# A nanobody against a tRNA-binding protein, mutant by mutant

Our starting design was a 116-residue nanobody that sat against its target, a tRNA-binding domain-containing protein from the TACK group, mainly through CDR3, with help from CDR2.

Here is the target: MTLITYDDFAKLDMRVAKVISVEEIPGKTKIIKGTIDLGDEKRSIIIGGAQYYKPEELVGRTVIALVNLEPRKIAGIESGAMLLAADSDDKPFWLTVTEDVPLGTGIR

And here is the starting nanobody: QLQLVESGGGLVQAGGSMRLSCAASGTISAYYPGWHRQAPGKQRELVAKILNGAIKYDDSVKGRFTISRDNTKNTVYLQMNSLKVEDTAVYYCAARDLWPDLERYWGQGTQVTVSS

Folding the sequences together gives this model.
């Protein structure tokens, strides 16, 4: 087990966000393009595990996004954040909040 | 592109032990490593995987097999103890990309044969 410092954890910028739309990517079944609302901005992302969910099940979800990861271009699309998920048998179960909070609320 | 090379397989008597190794060409800590196996006439099945600090074993090997990794050597291990004839299979090292390409990389496989 490798330990990290609090300073290592403090580098992560994680926010409450909402998936406001999704768009299928031609020729891709495992990833989908999403737009998340961070309260003060909206951001395009790539969402993995799309084969396990209908697009309708993704829109409207309150999620936790890591927003200060270096952007990565996937299938020609720039992904500007990563959604945190529990991974159970390769299926993502996205982290959320127990009660509504403002979008963009920081995670500690 | 991650490349995985298994080693350590061979013939072993039932009740014996064997350690498989999987050398990775890249930084293995950036992936979710695992071991799968395929017995003759069967589908490839999960044996063990690591997701950060969480480890999952197939019920048939729990308590007998141990998956581990050495990030300084970019190597993943499978320690197999109390081997049974039904453990006979080709064993494959696997690694899954974290972000957001859920692509899984496979090694070539190493044969493990358990004789009675």
């Amino acid at each position: 087990m490798t330990l990290i410092t609090y300073d290592d954890f403090a580098k992560l910028d994680m926010r409450v966000a909402k998936v406001i739309s999704v768009e299928e990517i031609p020729g891709k079944t495992k990833i989908i393009k999403g737009t998340i609302d961070l309260g003060d901005e909206k951001r395009s992302i790539i969402i993995g595990g799309a084969q396990y969910y209908k697009p309708e099940e993704l829109v409207g979800r309150t999620v936790i996004a890591l927003v200060n990861l270096e952007p990565r271009k996937i299938a020609g699309i720039e992904s500007g954040a990563m959604l945190l998920a529990a991974d159970s048998d390769d299926k993502p179960f996205w982290l959320t909040v127990t009660e509504d909070v403002p979008l963009g609320t920081g995670i500690r | 592109q991650l490349q995985l090379v298994e080693s350590g397989g061979g013939l072993v008597q039932a009740g014996g032990s064997m350690r498989l190794s999987c050398a990775a060409s890249g930084t293995i800590s950036a992936y979710y490593p695992g071991w799968h196996r395929q017995a003759p006439g069967k589908q490839r099945e999960l044996v063990a995987k690591i997701l950060n600090g969480a480890i999952k074993y197939d019920d048939s090997v729990k308590g007998r097999f141990t998956i581990s990794r050495d990030n300084t050597k970019n190597t993943v291990y499978l320690q197999m103890n109390s081997l049974k004839v039904e453990d006979t299979a080709v064993y494959y090292c696997a690694a899954r990309d974290l972000w957001p390409d859920l692509e899984r990389y496979w090694g070539q496989g190493t044969q493990v044969t358990v004789s009675s």

Numbering runs sequentially along each chain, without an antibody scheme, and residues belong to the nanobody unless I assign them to the target. All the structures and binding effects I describe were computed, and none was measured at the bench.

In CDR3, W99 lay against target L69, R72, S79, A81 and M82, and its backbone hydrogen-bonded to that arginine. D97 formed a salt bridge with the same arginine, P100 rested on target I46 and I74, and L102 met target G48.

Three target aspartates made up the rest of the site. R96 paired with target D87 and D90, and R104 with target D90. From CDR2, K49 paired with target D90 and K56 with target D89, while L51 leaned on target D87.

A script made each mutant from the best design so far, which I call the template, and each outcome is relative to that template.

## 1. D97Q+W99Q

D97Q+W99Q is expected to leave affinity about the same. Q97 gave up the salt bridge to target R72, and Q99 touched only that arginine, where tryptophan had covered a broad patch. The nanobody also shifted, separating K49 from target D90 and L51 from target D87. The contacts did not explain why these losses cost so little. The starting design remained the template.

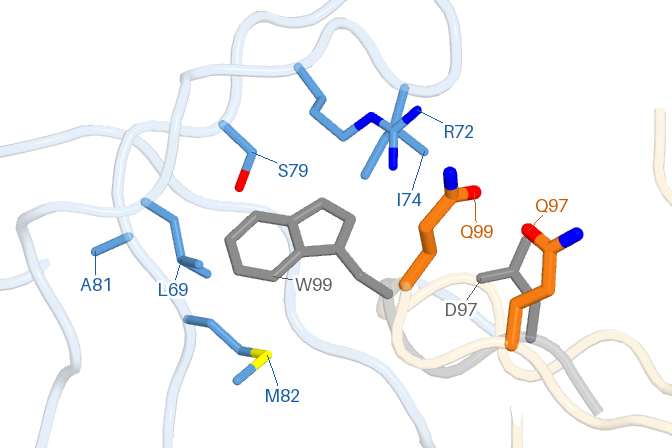
D97Q+W99Q near target L69, R72 and M82, with old side chains gray, new ones orange and target residues blue. Each close-up shows one of several predicted models, with close polar atoms joined by dashes; only those that persist from model to model count as bonds in the text.

## 2. R96K+R104Y

With R96K+R104Y, no real change in affinity is expected. Lysine at 96 kept both salt bridges to target D87 and D90, though it no longer packed against the latter. Tyrosine at 104 traded a salt bridge with target D90 for a hydrogen bond and packing. Both aspartates still had partners, which may explain the even result. The template stayed.

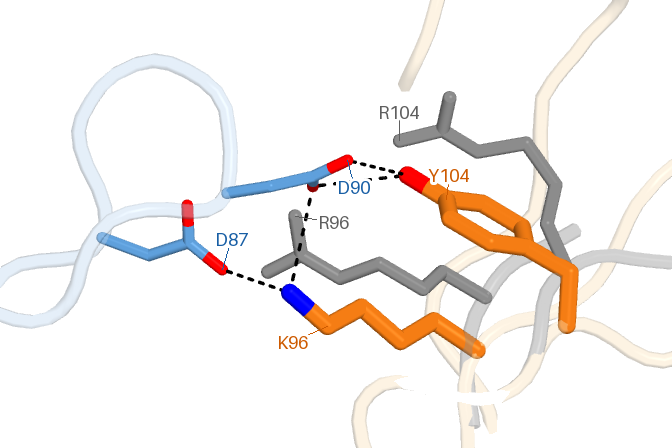
R96K+R104Y beside target D87 and D90.

## 3. D97E+R104Y

D97E+R104Y is expected to enhance affinity. Glutamate, one methylene longer than aspartate, preserved the salt bridge to target R72. Y104 again hydrogen-bonded to target D90 and lay against it, and D101 gained contact with target I74. The longer acid, or the tyrosine in company with R96, may have seated CDR3 better, but neither mutation was tested alone. Both entered the template.

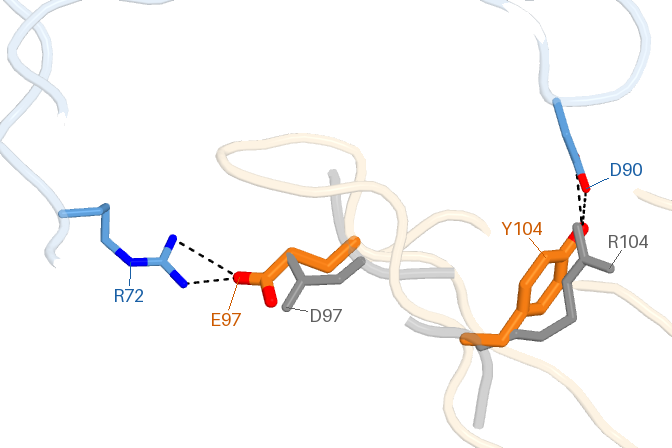
D97E+R104Y with target R72 and D90.

## 4. E97D+Y104S

Next came E97D+Y104S, which is expected to reduce affinity. The restored aspartate still paired with target R72, but serine, probably too short, lost tyrosine's hold on target D90. D101 left target I74, and W99 lost a hydrogen bond that the template made to the backbone of target A81. New contacts from K49 to target D87 and L102 to target I31 apparently did not compensate, and the mutant was dropped.

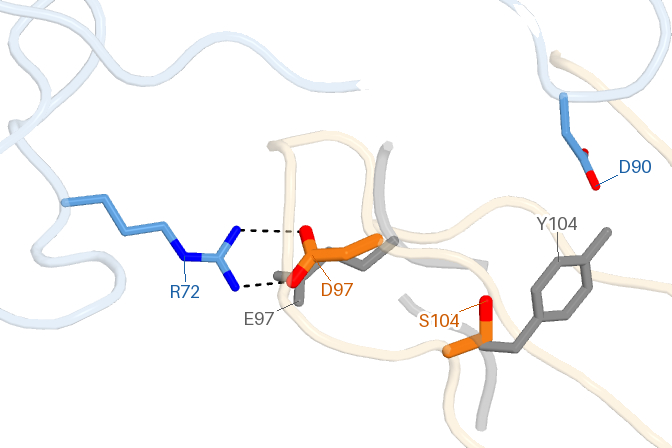
E97D+Y104S with target R72 and D90.

## 5. R96E+D101N

R96E+D101N is expected to reduce affinity sharply. In the template, R96 had bridged target D87 and D90, and D101 had touched target I74. The mutant could not be placed reliably, so its contacts were unknown. Repulsion between the new glutamate and the two aspartates was a plausible cause, although D101N may have contributed. Neither mutation was kept.

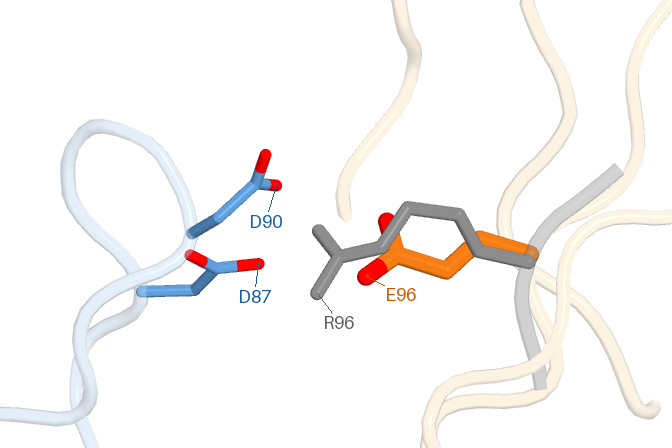
The site of R96E, by target D87 and D90.

## 6. W99I+D101I

The two isoleucines of W99I+D101I are expected to reduce affinity. I101 met target I74 as aspartate had, but I99 reached only target R72, losing target L69, S79, A81 and M82. Packing of R96 against target D90 and P100 against target R72 also disappeared. A small branched side chain, though hydrophobic, seemed unable to replace the broad indole ring. The template was unchanged.

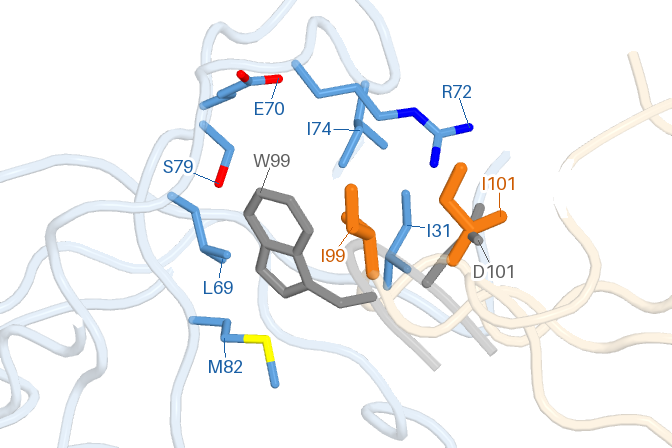
W99I+D101I among target L69, R72, I74, S79 and M82.

## 7. K56N+R96Y

For K56N+R96Y, the expectation is reduced affinity. Asparagine in CDR2 lost the salt bridge to target D89, and Y96 merely grazed target D90, where arginine had held two aspartates. K49 picked up a salt bridge to target D87, while W99 lost its packing against target A81. Taking two positive charges away from an acidic surface probably hurt, in shares I cannot separate. The template stood.

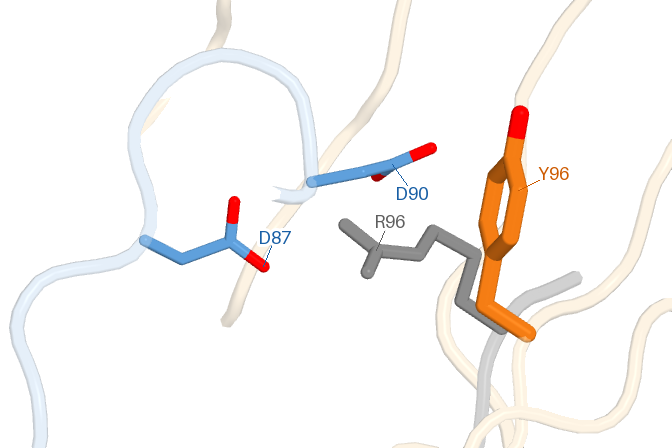
R96Y facing target D87 and D90.

## 8. W99D+Y104R

W99D+Y104R is expected to reduce affinity by a wide margin. No trustworthy binding arrangement emerged to compare with the broad packing of W99 or the hydrogen bond from Y104 to target D90. Because the starting design had accommodated R104, suspicion fell mainly on putting a small, charged aspartate against target L69 and M82. The mutant was discarded.

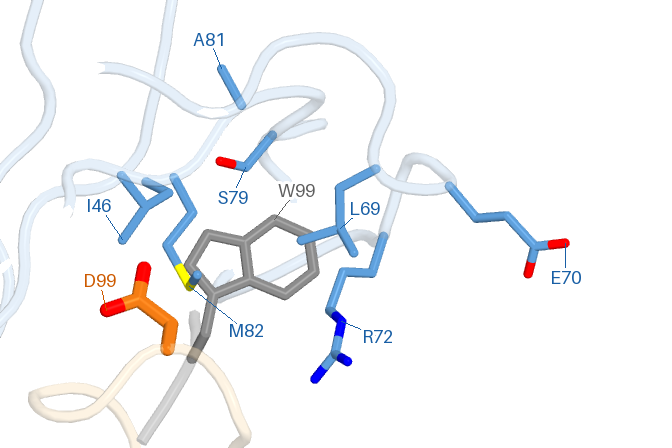
The site of W99D, amid target L69, R72, A81 and M82.

## 9. Y32I+P33M

In CDR1, Y32I+P33M is expected to enhance affinity. Neither original residue had made lasting contact with the target; afterward, I32 only brushed target D87 and M33 still had no partner. Elsewhere, K49 gained a salt bridge to target D87, and W99 reached target I74 while losing target S79 and its hydrogen bond to target A81. R96 lost its packing against target D90.

These exchanges offered no clear explanation, though replacing a rigid proline may have let CDR1 settle differently. This mutant became the template.

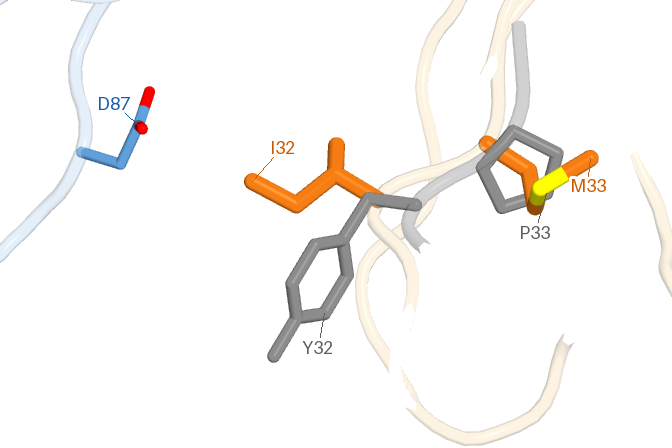
Y32I+P33M near target D87.

## 10. Y31N+I32F

Y31N+I32F is expected to reduce affinity. Position 31 had no stable target contact before or after, while phenylalanine at 32 met target D87 more fully than isoleucine had. R96 and L102 gained packing against target D90 and G48, respectively, and W99 lost target I74. With more gained than lost, the contacts did not account for the outcome. The template kept Y31 and I32.

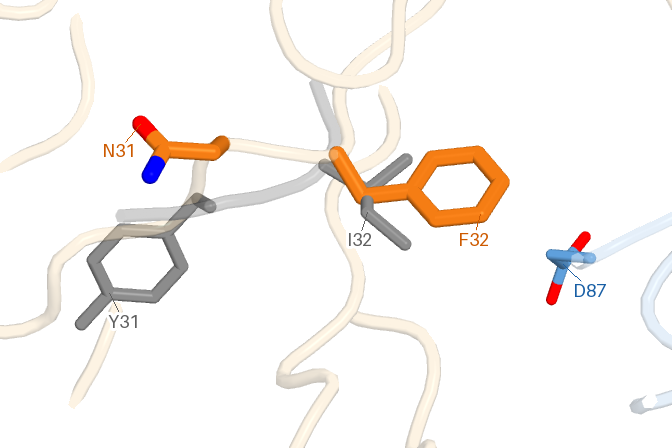
Y31N+I32F near target D87.

## 11. Y31A+E97G

Together, Y31A+E97G are expected to reduce affinity. Position 31 again had no partner, but glycine at 97 removed the salt bridge to target R72. K49 parted from target D87, and W99 exchanged target I74 for target S79 and A81. The missing charge or a looser CDR3 could have been responsible, as could losing Y31, a change shared with the previous mutant. Neither mutation went forward.

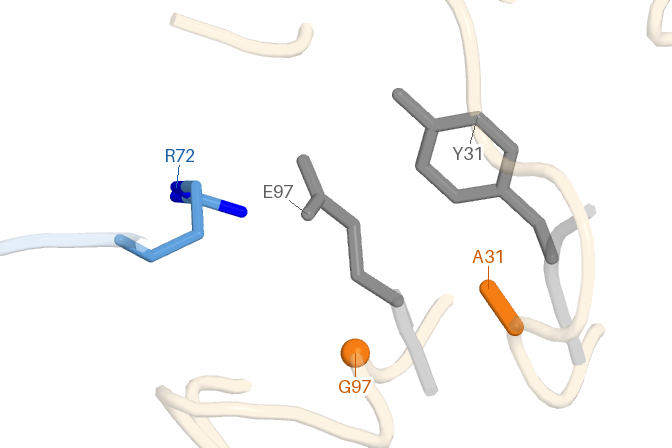
Y31A+E97G with target R72.

## 12. R96H+D101W

Reduced affinity is expected from R96H+D101W. D101 had only skimmed target I31, whereas tryptophan spread over target G48, D87, D90 and P92. W99 also gained more contacts than it lost. Histidine at 96, however, is shorter than arginine and mostly uncharged, and it kept just a faint touch on target D90. The added packing apparently could not replace the two salt bridges, and the template stayed.

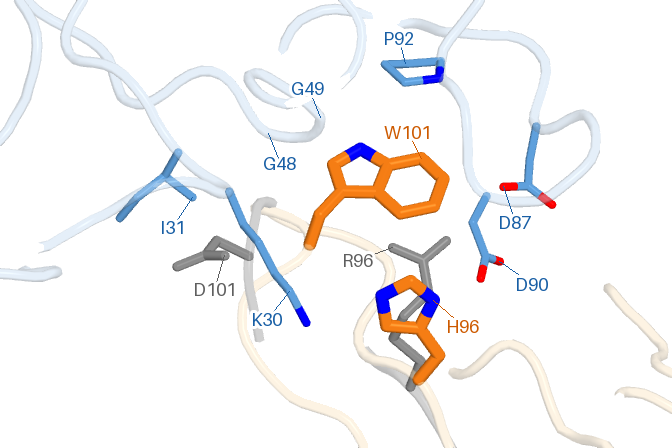
R96H+D101W among target G48, D87, D90 and P92.

## 13. R96Y+Y104R

R96Y+Y104R is expected to reduce affinity. Y96 made no lasting contact, forfeiting the salt bridges to target D87 and D90. R104 bridged to target D90 in place of tyrosine's hydrogen bond and packing, and W99 added target S79 and A81. Since this swap preserved net charge, it suggested that where the positive charge sat mattered. It was not adopted.

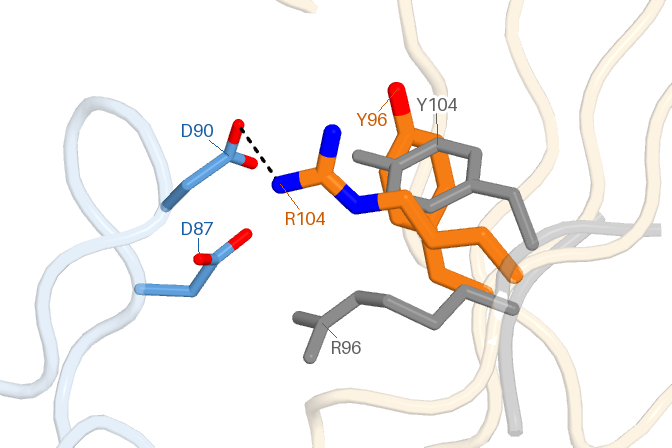
R96Y+Y104R beside target D87 and D90.

## 14. I32Y+P100W

The combination I32Y+P100W is expected to reduce affinity. Tyrosine at 32 turned a glancing contact with target D87 into packing. Tryptophan at 100 kept target I74 but exchanged target I46 for target R72. Meanwhile, K49 lost target D87 and W99 lost target I74. The compact proline may have shaped CDR3 and fitted the two isoleucines better than a bulky ring. The template held.

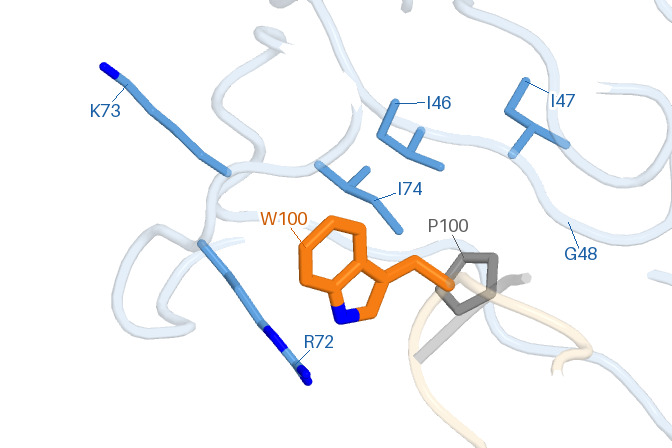
P100W among target I46, R72 and I74.

## 15. S29V+I32Y

S29V+I32Y is expected to enhance affinity. Position 29, in CDR1, had no stable target contact as either residue, while Y32 rested against target D87, which isoleucine had only brushed. K49 moved its salt bridge from target D87 to target D89, and R96 regained packing against target D90. W99 left target I74 but recovered its backbone hydrogen bond to target R72.

I32Y had also been in the previous mutant, so the different outcomes pointed to its partners: an indirect benefit from valine, a penalty from P100W, or both. This mutant became the template.

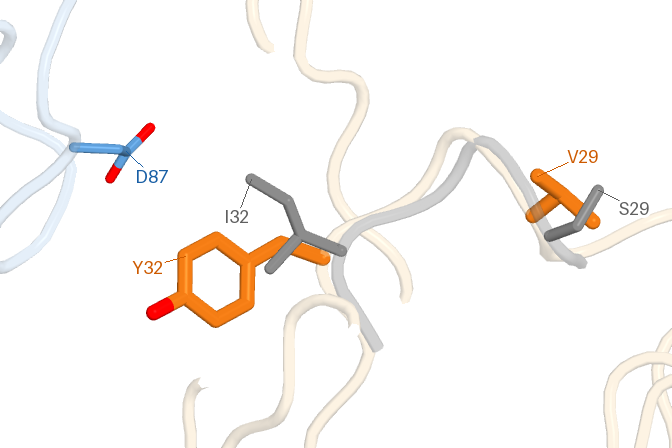
S29V+I32Y near target D87.

## 16. R96S+L98V

R96S+L98V is expected to reduce affinity greatly. Position 98 had no persistent contact either way, but serine at 96 lost both target D87 and D90. The nanobody shifted: Y32 hydrogen-bonded to target D87, K49 switched from target D89 to D90, and Y104 lost its packing there. Removing the arginine was the likelier cause, and the template was retained.

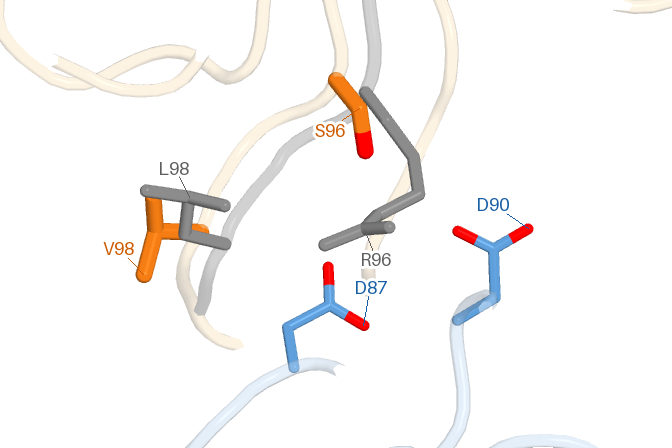
R96S+L98V with target D87 and D90.

## What this target wants from a binder

The best design was mutant 15: QLQLVESGGGLVQAGGSMRLSCAASGTIVAYYMGWHRQAPGKQRELVAKILNGAIKYDDSVKGRFTISRDNTKNTVYLQMNSLKVEDTAVYYCAARELWPDLEYYWGQGTQVTVSS

It carried S29V+P33M+D97E+R104Y, with position 32 back at tyrosine. Together these mutations are expected to enhance affinity greatly over the start, although the modelled interface was only moderately confident.

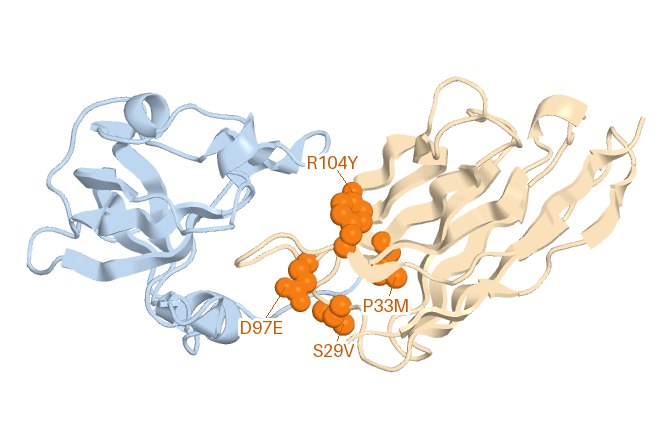
The final complex, with the target pale blue, the nanobody pale orange and side chains changed from the start as orange spheres.

First, the predictions favored positive charge facing target D87, D89 and D90, supplied by R96, K49 and K56. Lysine at 96 was tolerated, whereas every mutant with glutamate, tyrosine, histidine or serine there fared worse, always alongside a second mutation. Tyrosines at 32 and 104 added packing against this acidic patch.

Second, they favored an acid at 97 for target R72, a broad aromatic at 99 over target L69, A81 and M82, and a compact proline at 100 against target I46 and I74. The glutamines at 97 and 99 in the first mutant were an exception, holding level in a shifted pose.

Finally, the favored V29 and M33 made no stable target contact, so any help from them was probably indirect. For predicted affinity, the things to avoid were replacing Y31, putting isoleucine or aspartate at 99 and, most consistently, giving up the positive charge at 96.